# Computed Optimisation of a Minibinder Against Holo-[acyl-carrier-protein] Synthase

The target was bacterial holo-[acyl-carrier-protein] synthase, the enzyme that attaches the phosphopantetheine arm to acyl carrier protein. Every structure and every binding effect described here was computed; none was measured.

Target: MIHGIGTDIVKISRIERSLQRTEGFAEKIFVSGEIEYCASKAYPAQHFAANFAMKEAFIKAFGISSAPGMRFHDFALRHYDDGRPFIELGGATKKLFDEKKLKTAHVSISHDTDYAVAFVVIEC
Starting design (minibinder, 64 residues): MTLEEALEQSSEKLRRGITMFREPAEEVDPPEQTVKSLINLVEIWSDDPAEIERLKTALRAELQ

Here is the predicted structure of the unmutated complex.
Amino acid sequence: MIHGIGTDIVKISRIERSLQRTEGFAEKIFVSGEIEYCASKAYPAQHFAANFAMKEAFIKAFGISSAPGMRFHDFALRHYDDGRPFIELGGATKKLFDEKKLKTAHVSISHDTDYAVAFVVIEC
Amino acid sequence: MTLEEALEQSSEKLRRGITMFREPAEEVDPPEQTVKSLINLVEIWSDDPAEIERLKTALRAELQ
Repeated sequence: MIHGIGTDIVKISRIERSLQRTEGFAEKIFVSGEIEYCASKAYPAQHFAANFAMKEAFIKAFGISSAPGMRFHDFALRHYDDGRPFIELGGATKKLFDEKKLKTAHVSISHDTDYAVAFVVIEC
Repeated sequence: MTLEEALEQSSEKLRRGITMFREPAEEVDPPEQTVKSLINLVEIWSDDPAEIERLKTALRAELQ
């Protein structure tokens, strides 16, 4: 059964400018593992944008009005050995997930030259 | 206009981003640095000059 679906599209140049011009932007949004993964890529801004799109899509799939205490640091985009993405939950987000008896948050990511997009489906 | 009033007139993504960026994680940043960072983000993430000016004015007023 599906609790919710969320999607978000992010202009990669906005992420790139945020990273360059805003002190602490990456650390406020992403956990250290996400930063290390994205920074290791040939085009880091593309991967940071995909990560950001995932976080926005997750909040939408969960329900924006149902997540007043949700923090971007409380969940992270991770990758299996074959490169497939998954969402790791922690902190207050995991508590909210368990309270609502939700099962799994699935994610799919795509990007092109100018945009990154994420889709999240939350199972219940 | 208060920051709260300016946020209510702003896009949902800006409202959420500003609210989240203001919340302390481990340490509380100095208010001036937080306002400077938020002004940069407003300028990057908005294409609406009126929205930008409302938010910048309200953010600067937070330092008064």

The target site combined charge with exposed hydrophobic surface. D8 and E56 supplied negative charge, while R14, R17, R21, K28 and R71 supplied positive charge. Between them lay I15, F25, I29, F52 and F72. The starting binder met this surface mainly with its second and third helices. Each design below was compared with the baseline, meaning the best design so far.

## 1. E12K + F21D + L41V

Two mutations fell on the binder's helix 2 and one on helix 3. E12 had no steady target contact, F21 packed on target K28, and L41 packed on target T22 and F25.

Under the E12K + F21D + L41V variant, interaction with the target was predicted to be strongly disfavoured, and the baseline was kept. The binder could not be placed reliably, so no new contacts can be read. Loss of the aromatic surface of F21 may have contributed, but the three mutations were not separated.

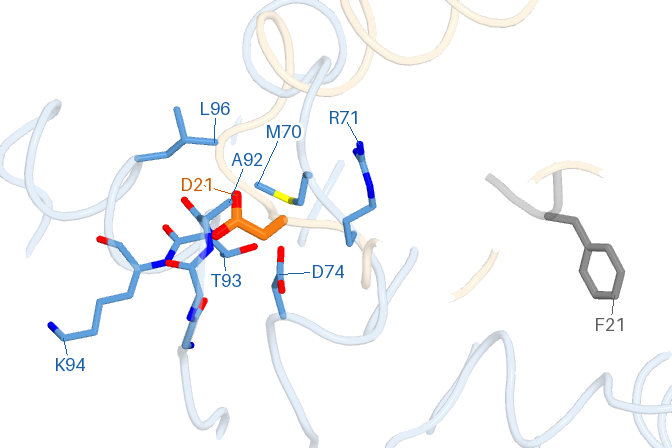
Close-up of F21D laid onto the earlier pose, with target residues including M70, R71 and D74; the old side chain is gray, the new one orange and the target blue. Throughout, dashed lines are the polar contacts of just the one model drawn; the text counts only contacts that most of the models share.

## 2. R16E + Q33Y

R16, on helix 2, formed a salt bridge with target E56 and packed on I59. Q33, on helix 3, made only marginal contact with target E23.

In the R16E + Q33Y variant, the bond with the target was predicted to be much weaker than in the baseline, which stayed in place. Again the modelled placement was too uncertain to yield contacts. A likely factor is that R16E set a negative charge against the negative E56, although Q33Y may also have mattered.

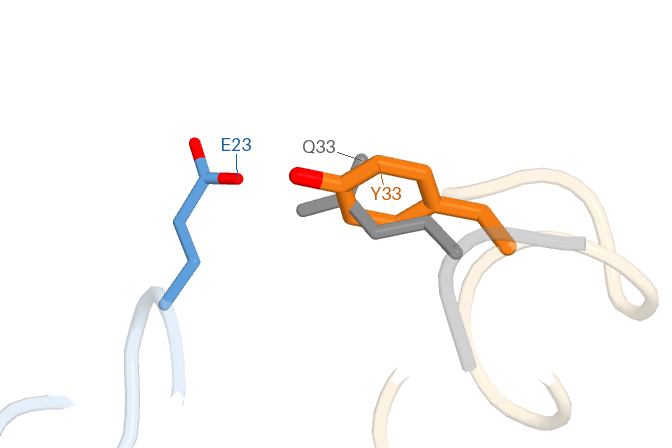
Close-up of Q33Y laid onto the earlier pose, with target residue E23.

## 3. V28T

V28 sat near the end of helix 2 and had no steady contact with the target.

The effect of V28T on binding was predicted to be roughly neutral, and the baseline was retained. T28 also made no steady contact. Elsewhere, M20 gained packing on target F75 and F21 on I29, while R16 lost its salt bridge with E56. The absence of direct contact at position 28 fits the small effect.

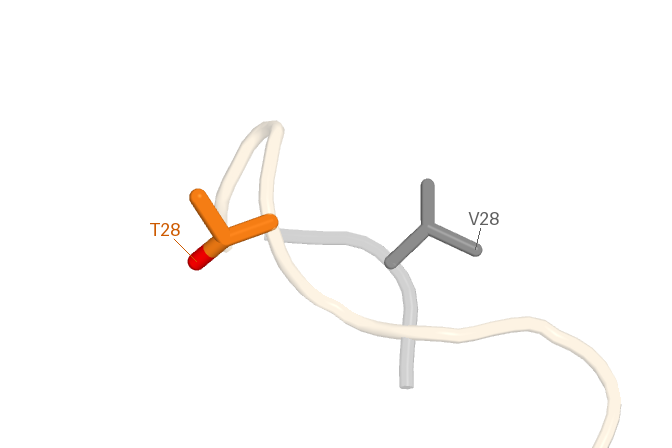
Close-up of V28T, where no target residue is close enough to be drawn.

## 4. G17L + N40S

G17, on helix 2, had no steady target contact. N40, on helix 3, formed an H-bond to the backbone of target R21.

Under the G17L + N40S variant, interaction with the target was predicted to be favoured, and both mutations entered the baseline. L17 packed on target F52, and S40 formed an H-bond to T22 in place of the one to R21. Leucine probably helped by offering hydrophobic surface that glycine lacks, but the two contributions cannot be separated.

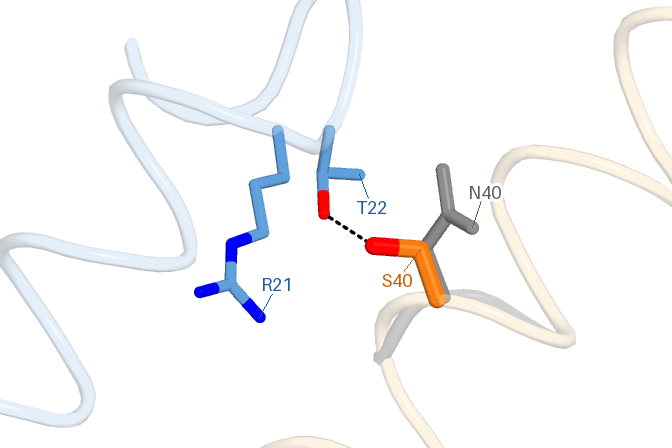
Close-up of N40S, with target residues R21 and T22.

## 5. V42A

V42, on helix 3, had no steady target contact.

In the V42A variant, the bond with the target was predicted to be about as strong as in the baseline, which was left unchanged. A42 made no steady contact either. The position appears to lie outside the direct interface, which would explain why trimming the side chain mattered little.

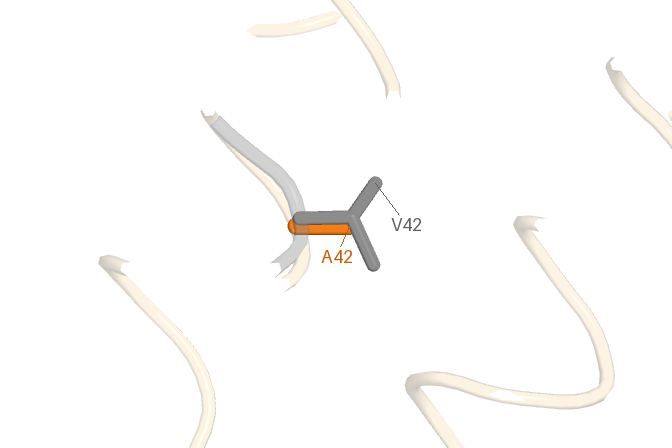
Close-up of V42A, where no target residue is close enough to be drawn.

## 6. A25S + V28T + S37N

A25 and V28 lay on helix 2, S37 on helix 3. A25 made marginal contact with target K28, V28 made none that was steady, and S37 only grazed T22 and E23.

The effect of A25S + V28T + S37N on binding was predicted to be positive, and all three mutations were carried forward. S25 and T28 behaved much like the residues they replaced. N37 packed on T22 and E23 and formed an H-bond to the backbone of E23, probably because asparagine is longer than serine and still polar. The gain nevertheless belongs to the set, not to N37 alone.

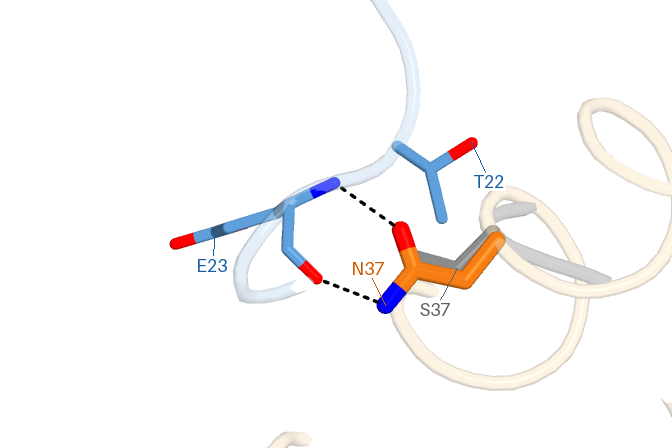
Close-up of S37N, with target residues T22 and E23.

## 7. N37D + W45F

Both residues were on helix 3. N37 held the contacts with T22 and E23 just described. W45 packed on target R14, I15 and F52 and formed an H-bond to S18.

Under the N37D + W45F variant, interaction with the target was predicted to be strongly disfavoured, so the baseline stood. D37 kept only its packing on T22. F45 still packed on R14, I15 and F52 and gained a backbone H-bond to R14, but lost the link to S18. Phenylalanine's side chain cannot form the H-bond that tryptophan's can, which may explain part of the loss.

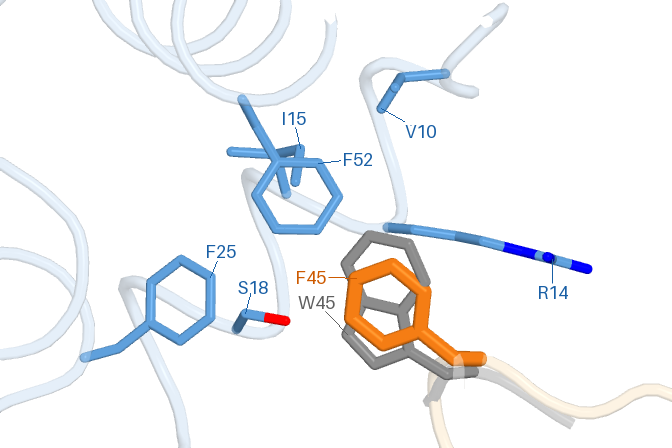
Close-up of W45F, with target residues including R14, I15, S18 and F52.

## 8. S25M + Q33N + S40D

S25, on helix 2, made marginal contact with target K28. On helix 3, Q33 packed on and H-bonded to E23, while S40 formed H-bonds to T22 and the backbone of R21.

In the S25M + Q33N + S40D variant, the bond with the target was predicted to be about as strong as in the baseline, which was kept. M25 packed on G24 and K28, but N33 and D40 retained only slight contact. The added hydrophobic contact may have offset the lost polar ones.

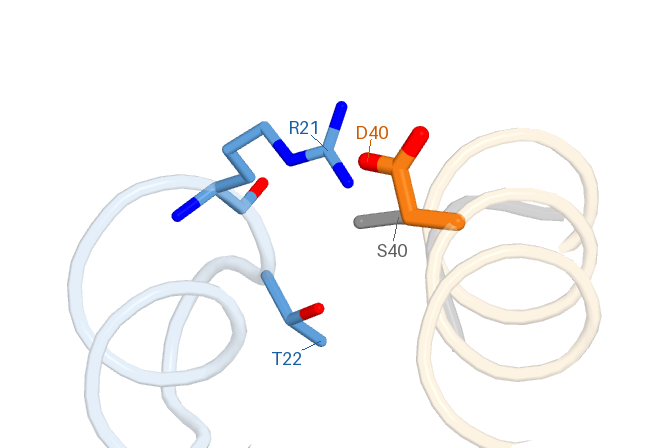
Close-up of S40D, with target residues R21 and T22.

## 9. K13M + W45Y

K13, on helix 2, formed a salt bridge with target D8 and an H-bond to the backbone of I9, and packed on F52 and E56. W45, on helix 3, packed on R14, I15 and F52 and H-bonded to S18.

The effect of K13M + W45Y on binding was predicted to be negative, and neither mutation was adopted. M13 kept its packing but lost both polar links. Y45 kept the H-bond to S18 and packing on R14, but not the packing on I15 and F52. One probable cause is that uncharged methionine cannot pair with D8; the share due to W45Y is unknown.

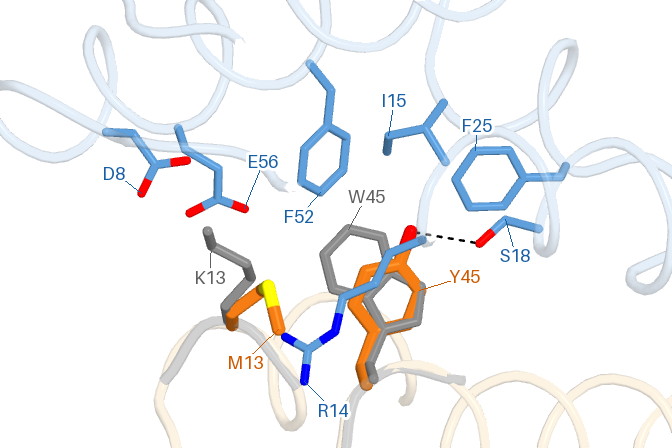
Close-up of W45Y and K13M, with target residues including D8, R14, I15, F52 and E56.

## 10. K13W + M20D

Both residues were on helix 2. K13 held the contacts with D8, I9, F52 and E56, while M20 packed on target I29 and F72.

Under the K13W + M20D variant, interaction with the target was predicted to be strongly disfavoured, and the baseline did not change. W13 packed only on E56. D20 formed a salt bridge with R71 and packed on R71 and F72, but lost I29. Tryptophan's lack of charge to pair with D8 is a plausible contributor, and the new salt bridge evidently did not compensate.

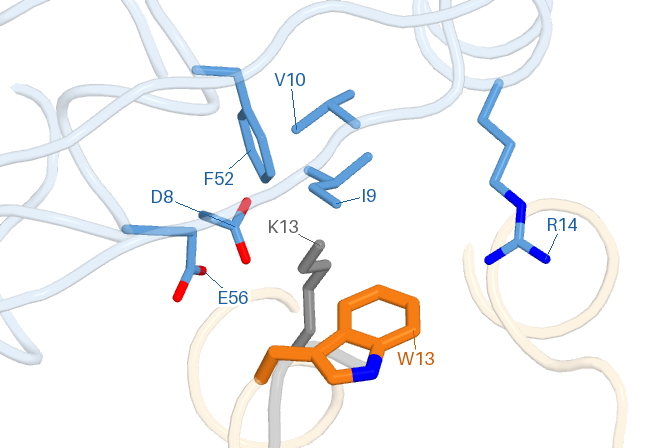
Close-up of K13W, with target residues including D8, I9, F52 and E56.

## 11. E12Q + L41G

E12, on helix 2, had slight contact with target S65. L41, on helix 3, packed on T22 and F25.

In the E12Q + L41G variant, the bond with the target was predicted to be weaker than in the baseline, which remained in use. Q12 packed on I64, whereas G41 had no steady contact. Glycine has no side chain to cover T22 and F25, a likely reason for the loss, though E12Q was changed at the same time.

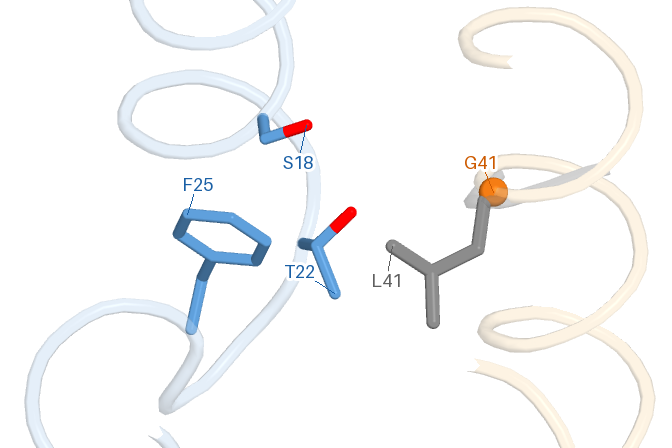
Close-up of L41G, with target residues S18, T22 and F25.

## 12. P24V

P24, on helix 2, made only marginal contact with target K28.

The effect of P24V on binding was predicted to be strongly positive, and V24 joined the baseline. It packed on K28, R71 and H73, while M20 gained packing on M70 and R71. Some contacts disappeared, including K13's packing on F52. As the only mutation, P24V accounts for the predicted gain, probably in part through valine's new hydrophobic contact.

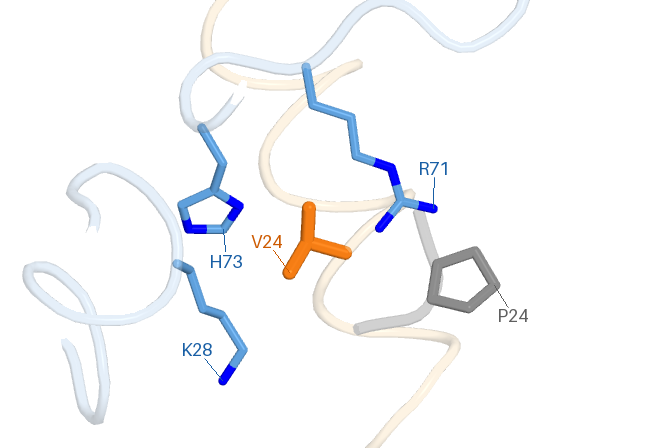
Close-up of P24V, the old binder laid onto the new pose, with target residues K28, R71 and H73.

## 13. V24P + N37S

V24, on helix 2, packed on K28, R71 and H73. N37, on helix 3, packed on T22 and formed an H-bond to the backbone of E23.

Under the V24P + N37S variant, interaction with the target was predicted to be strongly disfavoured, and the baseline was preserved. P24 had no steady contact and S37 only a slight one; E27 also lost its salt bridge with R71. Losing valine's packing is a likely cause, in line with design 12, although N37S may have added to it.

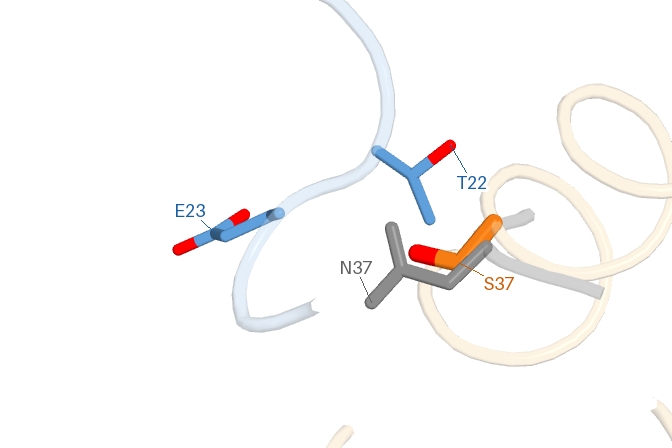
Close-up of N37S, with target residues T22 and E23.

## 14. L41T

L41, on helix 3, packed on target T22 and F25.

In the L41T variant, the bond with the target was predicted to be weaker than in the baseline, so L41 was kept. T41 made only slight contact with T22 and none that was steady with F25. Threonine is smaller and more polar than leucine, which probably suits this hydrophobic contact less well.

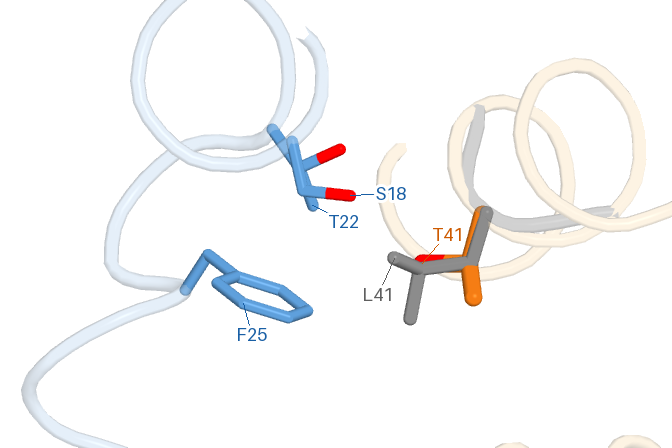
Close-up of L41T, with target residues S18, T22 and F25.

## 15. K13S + F21R + Q33H

On helix 2, K13 paired with D8, H-bonded to the backbone of I9 and packed on E56, while F21 packed on T22, F25, K28 and I29. On helix 3, Q33 formed an H-bond to E23.

The effect of K13S + F21R + Q33H on binding was predicted to be strongly negative, and the baseline carried on unchanged. No dependable placement emerged, so the new contacts are unknown. Replacing F21 with a charged residue removed its aromatic surface, a possible cause shared with design 1, but the mutations were not isolated.

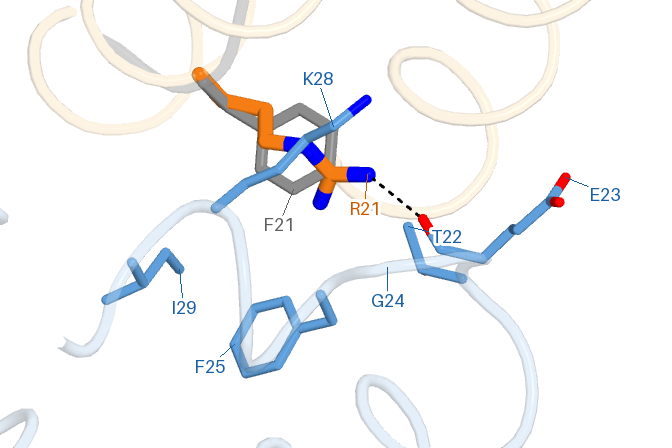
Close-up of F21R laid onto the new pose, with target residues including F25, K28 and I29.

## 16. E27Y + N37R

E27, on helix 2, formed a salt bridge with target R71. N37, on helix 3, packed on T22 and H-bonded to the backbone of E23.

Under the E27Y + N37R variant, interaction with the target was predicted to be disfavoured, and the baseline was maintained. Y27 had no steady contact. R37 kept N37's contacts and added a salt bridge with E23, but also lay close to the like-charged K28. Neutral tyrosine cannot replace E27's charge pairing with R71, which may explain some of the loss.

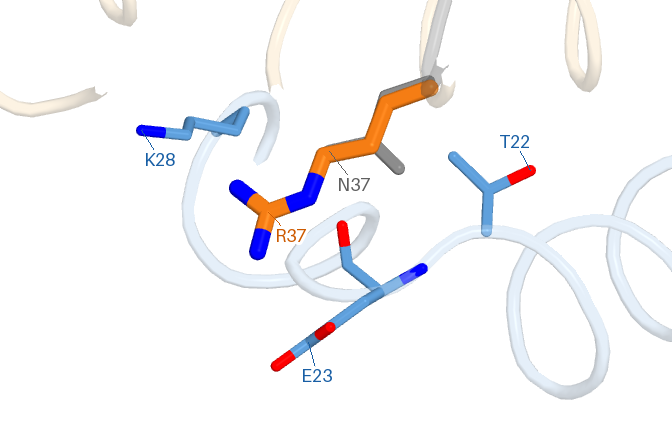
Close-up of N37R, with target residues T22, E23 and K28.

## 17. M20Q + D29E + I44Q

M20, on helix 2, packed on M70, R71 and F72. D29, in the following loop, formed a salt bridge with K28. I44, on helix 3, packed on R14, R17 and R21.

In the M20Q + D29E + I44Q variant, the bond with the target was predicted to be weaker than in the baseline, which was not replaced. E29 kept the salt bridge. Q20 and Q44 gained several H-bonds, but Q20 lost packing on M70, and Q44 on R14 and R17. Exchanging hydrophobic side chains for polar ones probably cost more than the H-bonds returned.

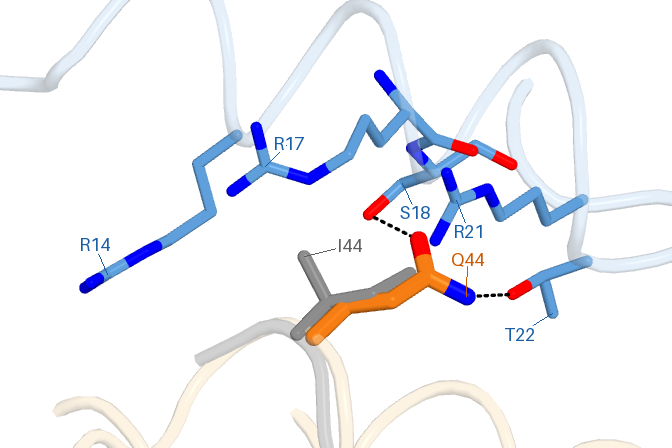
Close-up of I44Q, with target residues R14, R17, S18, R21 and T22.

## 18. N37S + S40D

Both residues were on helix 3. N37 packed on T22 and H-bonded to the backbone of E23, while S40 formed an H-bond to T22.

The effect of N37S + S40D on binding was predicted to be about neutral, and neither mutation was adopted. S37 had only slight contact, whereas D40 packed on R21 and formed a salt bridge with it. The new charge pairing may have balanced the contacts lost.

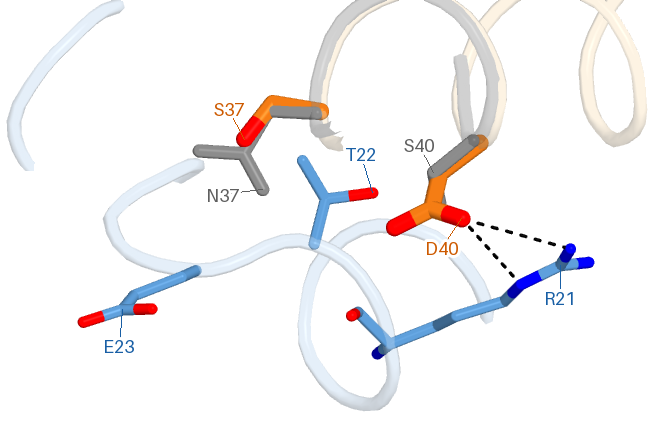
Close-up of S40D and N37S, with target residues R21, T22 and E23.

## The Final Design

The best design was the one reached with P24V. It carried G17L, P24V, A25S, V28T, S37N and N40S, and its binding was predicted to be much stronger than that of the starting design.

Final design: MTLEEALEQSSEKLRRLITMFREVSEETDPPEQTVKNLISLVEIWSDDPAEIERLKTALRAELQ

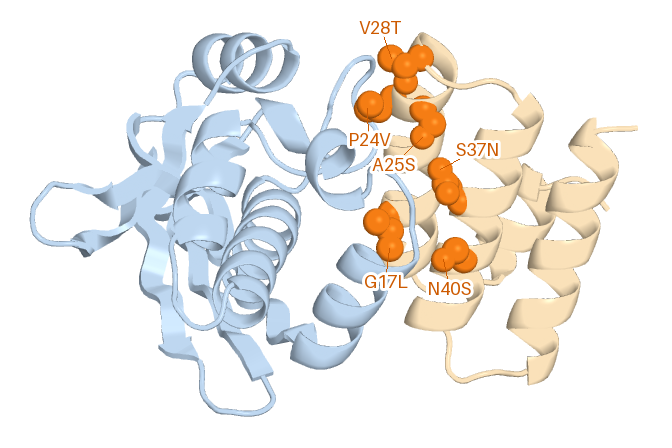
The whole final complex, with the target pale blue, the binder pale orange and the side chains that differ from the start shown as orange spheres.

## What This Target Wants From a Binder

The predictions favor a hydrophobic side chain at position 24 above all. Valine there packed on K28, R71 and H73, and it is the clearest single improvement; proline should be avoided. Leucine at 41 is also well supported: threonine alone weakened predicted binding, and valine and glycine appeared only in combinations that did worse.

Other hydrophobic positions carry more doubt, because their mutations came in groups. The predictions favor keeping M20, F21, I44 and W45, and L17 is a reasonable choice against F52. Polar or charged replacements at 20, 21 and 44 always came with weaker predicted binding, even where new H-bonds or a salt bridge formed. At 45, neither phenylalanine nor tyrosine preserved all of tryptophan's contacts.

Charge should complement the target: positive at 13 and 16, facing D8 and E56, and negative at 27 and 29, facing R71 and K28. Losing the charge at 13 or 27, or reversing it at 16, occurred only in weaker combinations. At 29, glutamate preserved the salt bridge, but its separate effect is unknown.

Positions 28 and 42 tolerated small changes. Positions 37 and 40 also appear flexible, since serine at 37 with aspartate at 40 was predicted to bind about as well as the final pair. New polar contacts there are best treated as fine tuning, not as a substitute for the hydrophobic packing and matched charges elsewhere.